Client: The target is ribose 5-phosphate isomerase B, from a marine sediment metagenome: MDYPDFALKVAKKVSSGECERGIMIDGAGIGSSMVCNKVKGIRAALCYNLKTIINSREHNNANILTLGGPLHTPDELREMVKLWLETTFAGGRHWKRVNKIMAIERNQ
The starting binder is an antibody Fv, heavy chain then light chain: VH: EVQLLESGGGLVQPGGSLRLSCAASGFTVSSYVMSWVRQAPGKGLEWVSAISAKDGKTYYADSVKGRFTISRDNSKNTLYLQMNSLRAEDTAVYYCAKFNNDYRYFVFWGQGTLVTVSS VL: DIQMTQSPSSLSASVGDRVTITCRASQSLEDPINWYQQKPGKAPKLLIYADANPFSGVPSRFSGSGSGTDFTLTISSLQPEDFATYYCQQYEKWPWTFGQGTKVEIK
Where does it sit on the target?

Consultant: On a mixed surface. Target Ser15, Ser16, Arg57, Trp95, Asn99, Met102 and Arg106 lie in helices, Arg43 in a strand, and Gly17 to Arg21, Gly41, Asn61, Asn63 and Phe89 to Gly92 in loops. In the starting model, heavy Asp102 pairs with Arg21 and Arg57, while light Asn53 hydrogen-bonds to Asn99 and Arg106. Structures and outcomes alike are calculated from modelled interfaces; none is measured. Residues are numbered sequentially along each chain.

Client: Take the start as the reference. Hypothetically, would heavy Phe108Leu with light Asn53Arg, Phe55Leu and Ser56Gly make this binder better or worse at binding the target?

Consultant: Much worse, by prediction, so the reference stays. In it, light Asn53, in CDR-L2, bonds to Asn99 and Arg106 and rests on Met102. Its neighbours Phe55 and Ser56 touch Ser16, and heavy Phe108, in CDR-H3, grazes Gly17. The candidate has no reliable modelled placement, so no new contacts can be read. Arg53 would bring positive charge towards Arg106, a plausible problem, but the four swaps can't be separated.

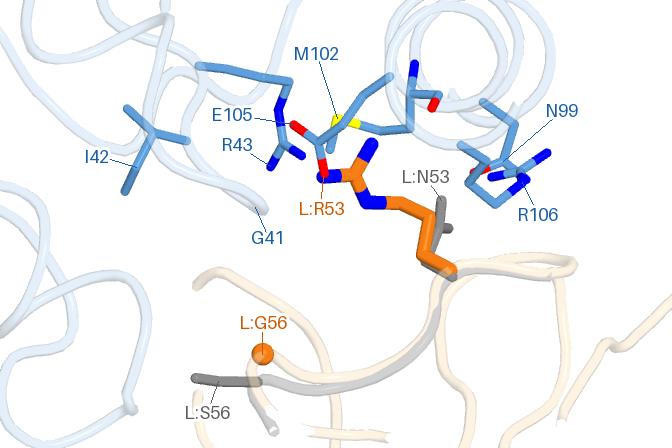
Light Asn53Arg and Ser56Gly near target Asn99, Met102 and Arg106, with the old side chains gray, the new ones orange and the target blue. Throughout, dashed lines are the polar contacts of just the one model drawn; only those that persist from model to model count as bonds in the text.

Client: Is light Ala52Ser plus Pro54Leu a stronger binder?

Consultant: No, it is predicted to bind about as well, and the reference is unchanged. Both residues are in CDR-L2 and only graze target Arg106 beforehand. Ser52 gains a hydrogen bond to Arg106 through its backbone, while Leu54 loses steady contact. The small gain and small loss may offset each other.

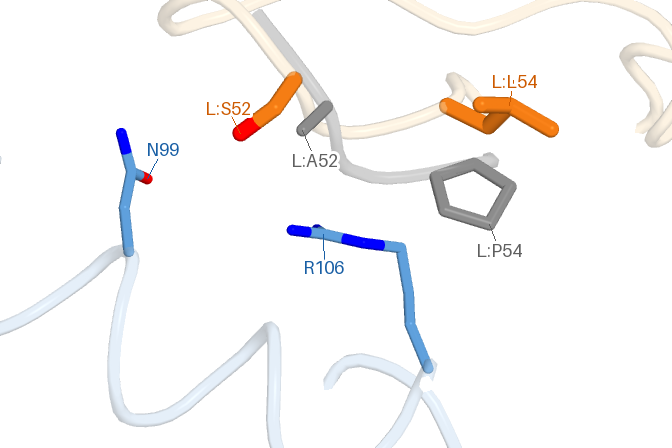
Light Ala52Ser and Pro54Leu beside target Asn99 and Arg106.

Client: How does light Asp31Glu with Ala52Ser fare against the reference?

Consultant: It is predicted to fare better and becomes the reference. In CDR-L1, Asp31 bonds to the backbone of target Gly92; Glu31 keeps that bond and also packs against the glycine. Ser52 again makes its backbone bond to Arg106. The longer acid may simply cover more of Gly92, but the pair shares the credit, and some contacts elsewhere are lost, including heavy Tyr103's packing on Asn63.

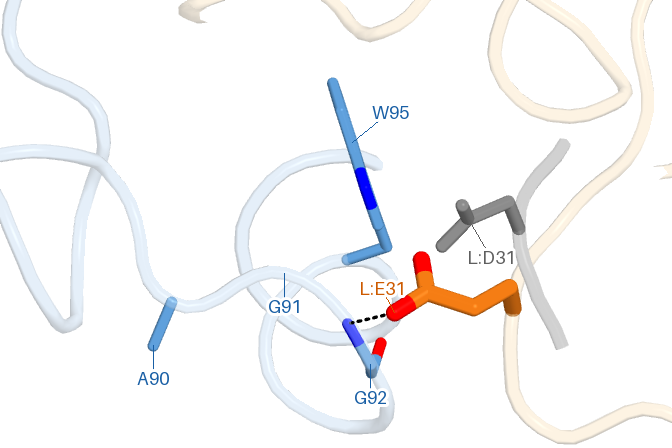
Light Asp31Glu near target Gly92 and Trp95.

Client: Is it correct to say that heavy Lys57Ser with Tyr103Ser outperforms the reference?

Consultant: Correct, according to the prediction, and both swaps are carried forward. Position 57, in CDR-H2, has no steady target contact before or after. In CDR-H3, Tyr103 gives up a hydrogen bond to target Asn63, and Ser103 only grazes Glu20 and Trp95. Contacts reappear nearby: heavy Asn100 packs on Glu20, heavy Asn101 bonds to it through its backbone, and light Asn53 again rests on Met102. Perhaps the smaller Ser103 lets the loop settle closer, but the contacts don't prove it.

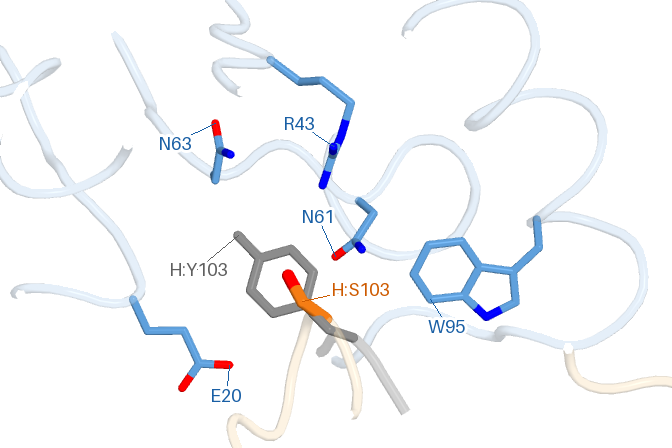
Heavy Tyr103Ser near target Glu20, Asn63 and Trp95.

Client: Quick one: does heavy Ser103Thr with light Glu31Thr make it bind better?

Consultant: No, predicted binding falls sharply, and the reference stays. There, light Glu31 bonds to Gly92's backbone and to Trp95, while heavy Ser103 makes only slight contact. The candidate has no dependable modelled pose. Thr31 lacks the acid's charge, which may weaken that anchor, though Ser103Thr could also contribute.

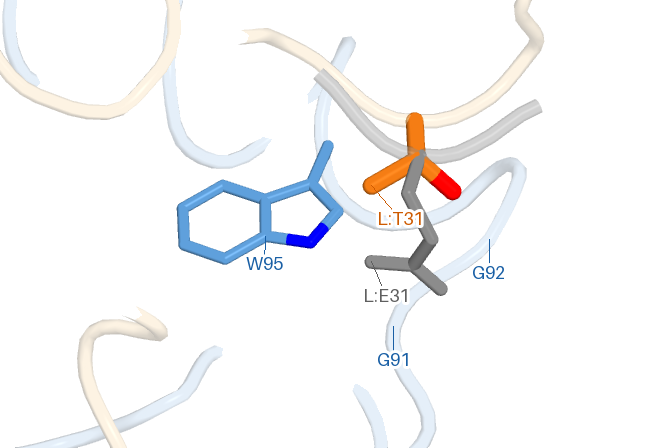
Light Glu31Thr near target Gly91, Gly92 and Trp95.

Client: Is binding enhanced by heavy Asp102Lys with light Asn53Asp?

Consultant: No, it is predicted to be greatly diminished; the reference stands. Heavy Asp102, in CDR-H3, forms salt bridges with target Arg21 and Arg57, and its backbone bonds to Glu20 and Asn61. It does this despite lying near Glu20, a like charge. Lys102 would set positive charge against the two arginines, a likely liability. Asn53Asp also alters the contact with Asn99, Met102 and Arg106, and with no trustworthy pose the two effects can't be divided.

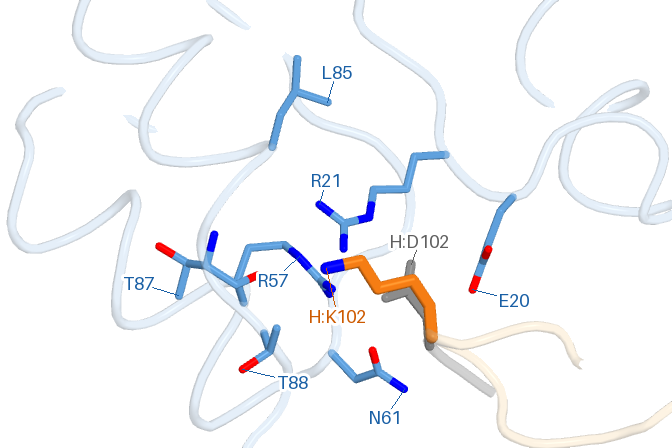
Heavy Asp102Lys near target Glu20, Arg21, Arg57 and Asn61.

Client: Hypothetically, would light Glu31Asp with Ser52Ala make the binder better or worse?

Consultant: Neither; the prediction puts it level with the reference, which is kept. Asp31 still bonds to Gly92's backbone but loses the bond to Trp95. Ala52 retains the backbone bond to Arg106, as expected of a contact that doesn't use the side chain. An acid of either length seems workable at 31, so the earlier gain from this pair looks dependent on its surroundings.

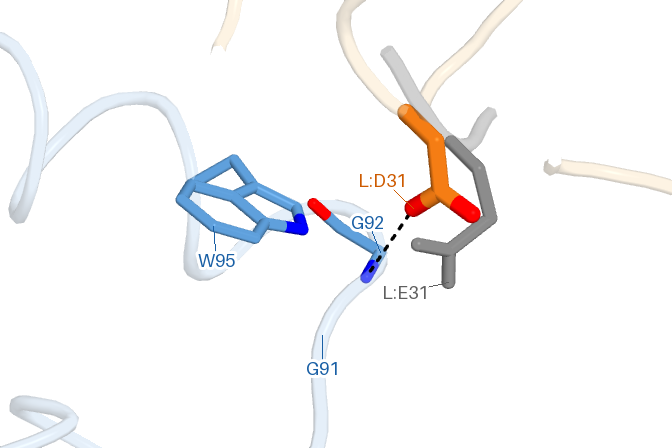
Light Glu31Asp near target Gly92 and Trp95.

Client: Is the candidate with heavy Tyr32Val and light Ala50Trp, Asn53Ser and Tyr91Val a stronger binder?

Consultant: No, it is predicted to be far weaker, so nothing carries forward. Trp50, in CDR-L2, packs broadly on target Arg43, Trp95, Val98 and Met102, but Ala50's backbone bond to Asn99 goes. Val32, in CDR-H1, loses Tyr32's packing on Glu20; Val91, in CDR-L3, loses a slight touch on Trp95; and Ser53 keeps only the bond to Arg106. Light Glu31 and heavy Arg104 also lose hydrogen bonds. The added bulk probably doesn't repay so many losses, though no single swap can be blamed.

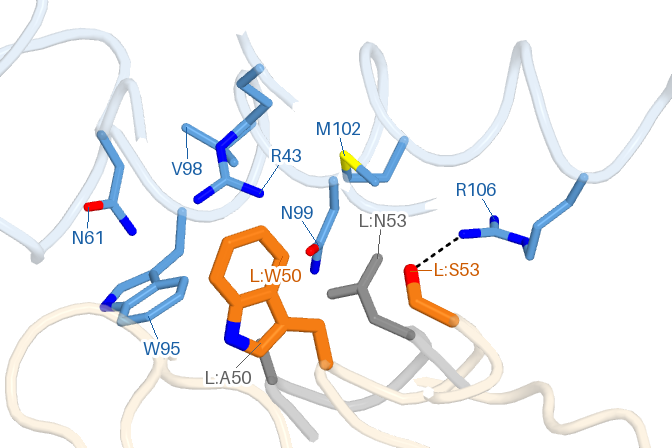
Light Ala50Trp and Asn53Ser near target Arg43, Trp95, Asn99, Met102 and Arg106.

Client: How does light Asn53Ala alone compare with the reference?

Consultant: It is predicted to fare worse, and the reference remains. Asn53 bonds to target Asn99 and Arg106 and packs on Met102; Ala53 merely grazes Arg106. With only one swap, the drop can be assigned to this position, probably because alanine has no polar side-chain group to replace the amide.

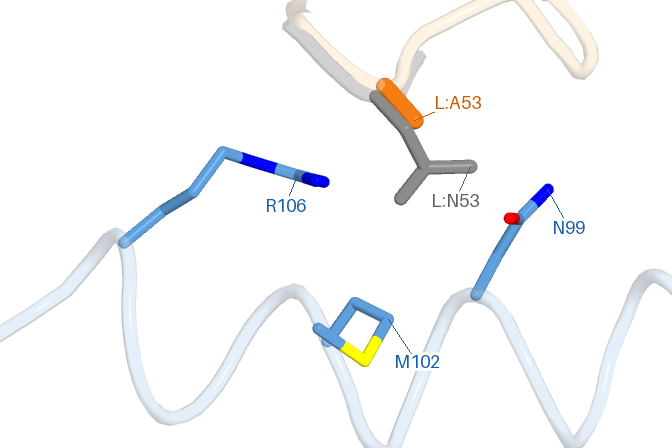
Light Asn53Ala near target Asn99, Met102 and Arg106.

Client: Is it correct to say that heavy Ser103Glu outperforms the reference?

Consultant: Correct, as modelled; Glu103 joins the reference. Ser103 only brushes target Glu20 and Trp95, whereas Glu103 forms a salt bridge with Arg43 and a hydrogen bond to Asn63. This is a single swap, so the predicted gain belongs to it, most simply through the new opposite-charge pairing.

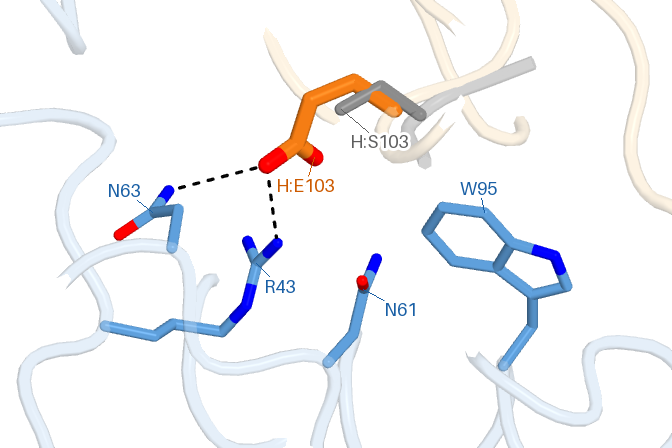
Heavy Ser103Glu near target Arg43, Asn63 and Trp95.

Client: Does heavy Asn101Lys with light Ser52Tyr, Trp94Tyr and Pro95Ile make it bind better?

Consultant: Yes, predicted binding goes up, and all four swaps are carried forward. Tyr52 packs on target Asn99 and Arg106, where Ser52 offered only a backbone bond to Arg106. Heavy Lys101 keeps its backbone bond to Glu20 but loses packing there, and heavy Asp102 loses contacts with Glu20 too. Light 94 and 95, in CDR-L3, have no steady target contact before or after. Tyr52's aromatic surface against Arg106 is a reasonable source of the gain, but it isn't isolated.

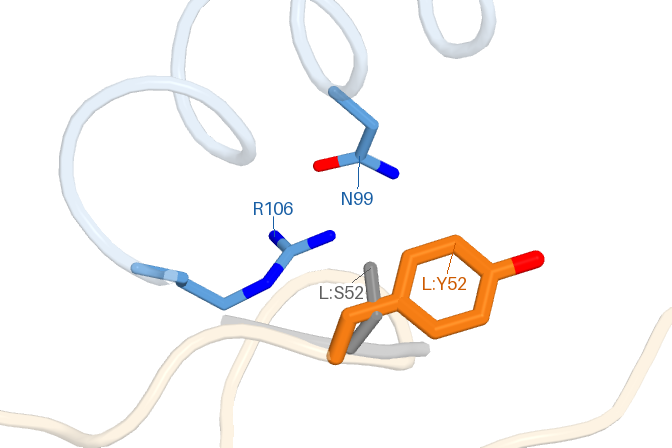
Light Ser52Tyr beside target Asn99 and Arg106.

Client: Is binding enhanced by heavy Tyr32Phe and Phe99Leu with light Tyr49Phe and Phe55Leu?

Consultant: No, the prediction is a severe loss, and the reference holds. In it, heavy Tyr32 packs on target Glu20 and light Phe55 on Ser16. Heavy Phe99, in CDR-H3, grazes Glu20, and framework residue light Tyr49 grazes Gly41 and Met102. The candidate has no confident placement. Two hydroxyls and two aromatic rings disappear together, so the cause stays open.

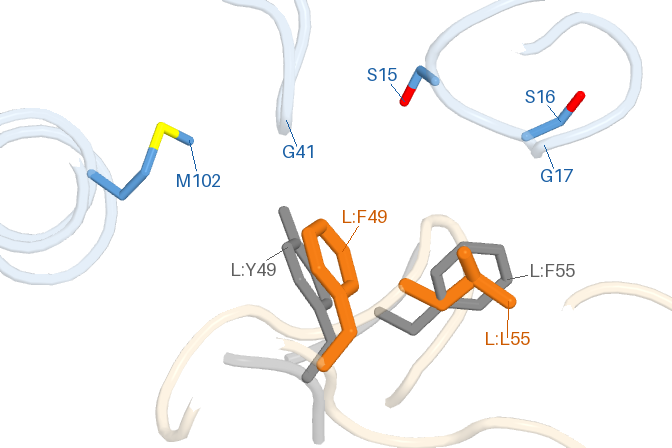
Light Phe55Leu and Tyr49Phe near target Ser16, Gly41 and Met102.

Client: Hypothetically, would heavy Phe99Arg with Glu103Asp make it better or worse?

Consultant: Much worse, by prediction; the reference is retained. Asp103 keeps the salt bridge with target Arg43, exchanges the bond to Asn63 for one to Asn61, and packs on Trp95. Arg99 still only grazes Glu20. Heavy Arg104 loses its packing on Trp95, and heavy Phe108 its packing on Glu18. Those losses may matter, but they don't fully explain so large a fall.

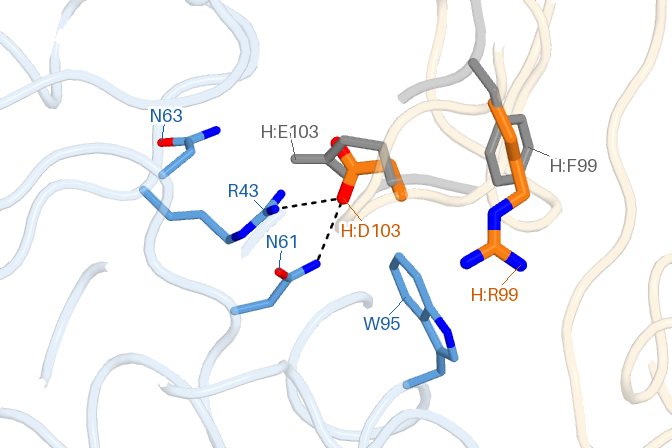
Heavy Glu103Asp and Phe99Arg near target Arg43, Asn61, Asn63 and Trp95.

Client: Is the candidate with heavy Glu103Arg, Arg104Tyr and Phe108Tyr, plus light Glu30Asp, a stronger binder?

Consultant: No, it is predicted to be a much weaker one, and the reference stays. There, heavy Glu103 pairs with target Arg43, Arg104 packs on Trp95, and Phe108 packs on Gly17 and Glu18; light Glu30, in CDR-L1, barely reaches Gly92 and Trp95. The candidate gives no reliable pose. Arg103 would replace attraction to Arg43 with repulsion, a likely contributor among four swaps.

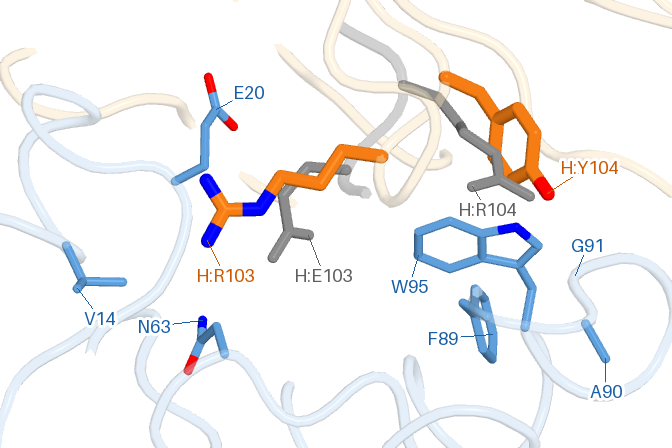
Heavy Arg104Tyr and Glu103Arg near target Asn63, Phe89 and Trp95.

Client: How does heavy Lys101Arg fare against the reference?

Consultant: About equally, by prediction, so Lys101 is kept. Either residue bonds to target Glu20 through its backbone. Both side chains are positively charged, which fits the small effect.

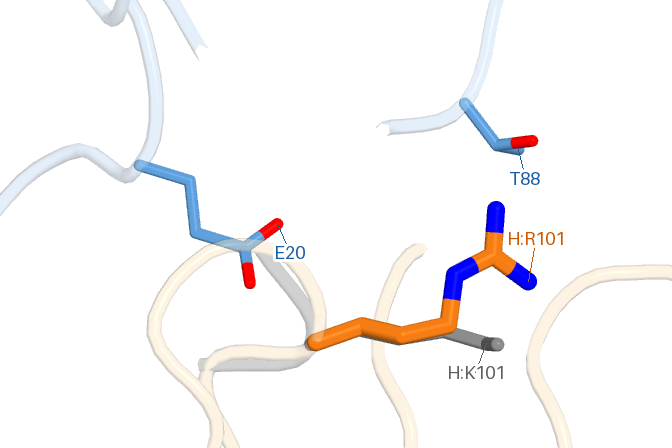
Heavy Lys101Arg near target Glu20 and Thr88.

Client: Which design is best overall?

Consultant: The one with heavy Lys101 and light Tyr52, Tyr94 and Ile95, which also carries heavy Ser57 and Glu103 and light Glu31. It is predicted to bind far better than the start, with a confidently modelled interface. Heavy chain then light chain: VH: EVQLLESGGGLVQPGGSLRLSCAASGFTVSSYVMSWVRQAPGKGLEWVSAISAKDGSTYYADSVKGRFTISRDNSKNTLYLQMNSLRAEDTAVYYCAKFNKDERYFVFWGQGTLVTVSS VL: DIQMTQSPSSLSASVGDRVTITCRASQSLEEPINWYQQKPGKAPKLLIYADYNPFSGVPSRFSGSGSGTDFTLTISSLQPEDFATYYCQQYEKYIWTFGQGTKVEIK

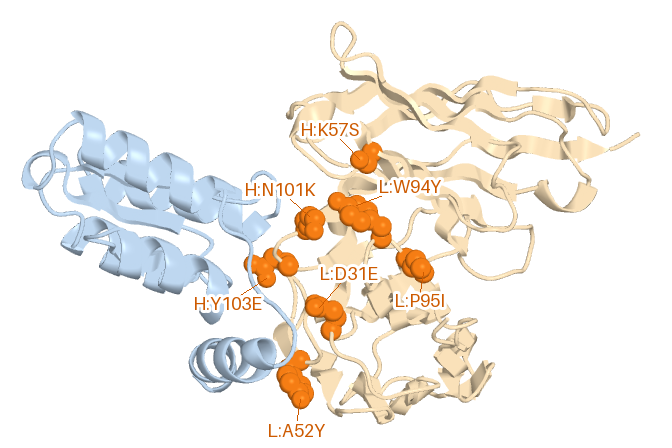
The whole final complex, with the target pale blue, the binder pale orange and side chains that differ from the start shown as orange spheres.

Client: So what does this target want from a binder?

Consultant: The predictions favor acids in CDR-H3 facing the target's arginines: Asp102 for Arg21 and Arg57, and Glu103 for Arg43. Glu103 has the clearest support, as a lone swap. Asp103 keeps the charge pairing yet comes with a large loss alongside Phe99Arg, so charge alone may not be enough. Positive residues at 102 or 103 are best avoided, though both were tried only in combinations.

On the light chain, they favor keeping Asn53 for Asn99, Met102 and Arg106. Alanine alone weakens predicted binding, and arginine, aspartate and serine all appear in much weaker combinations. At light 31, an acid suits Gly92: glutamate and aspartate both serve, while threonine appears only in a failed pair. Tyr52 is a promising aromatic partner for Arg106, though unproven alone.

Heavy Tyr32 and Phe108 and light Phe55 are prudent to keep, since every combination replacing them does much worse, but none was tested singly. Heavy 101 tolerates lysine or arginine, as its bond to Glu20 comes from the backbone. And extra bulk, as with Trp50, is no substitute for those polar anchors.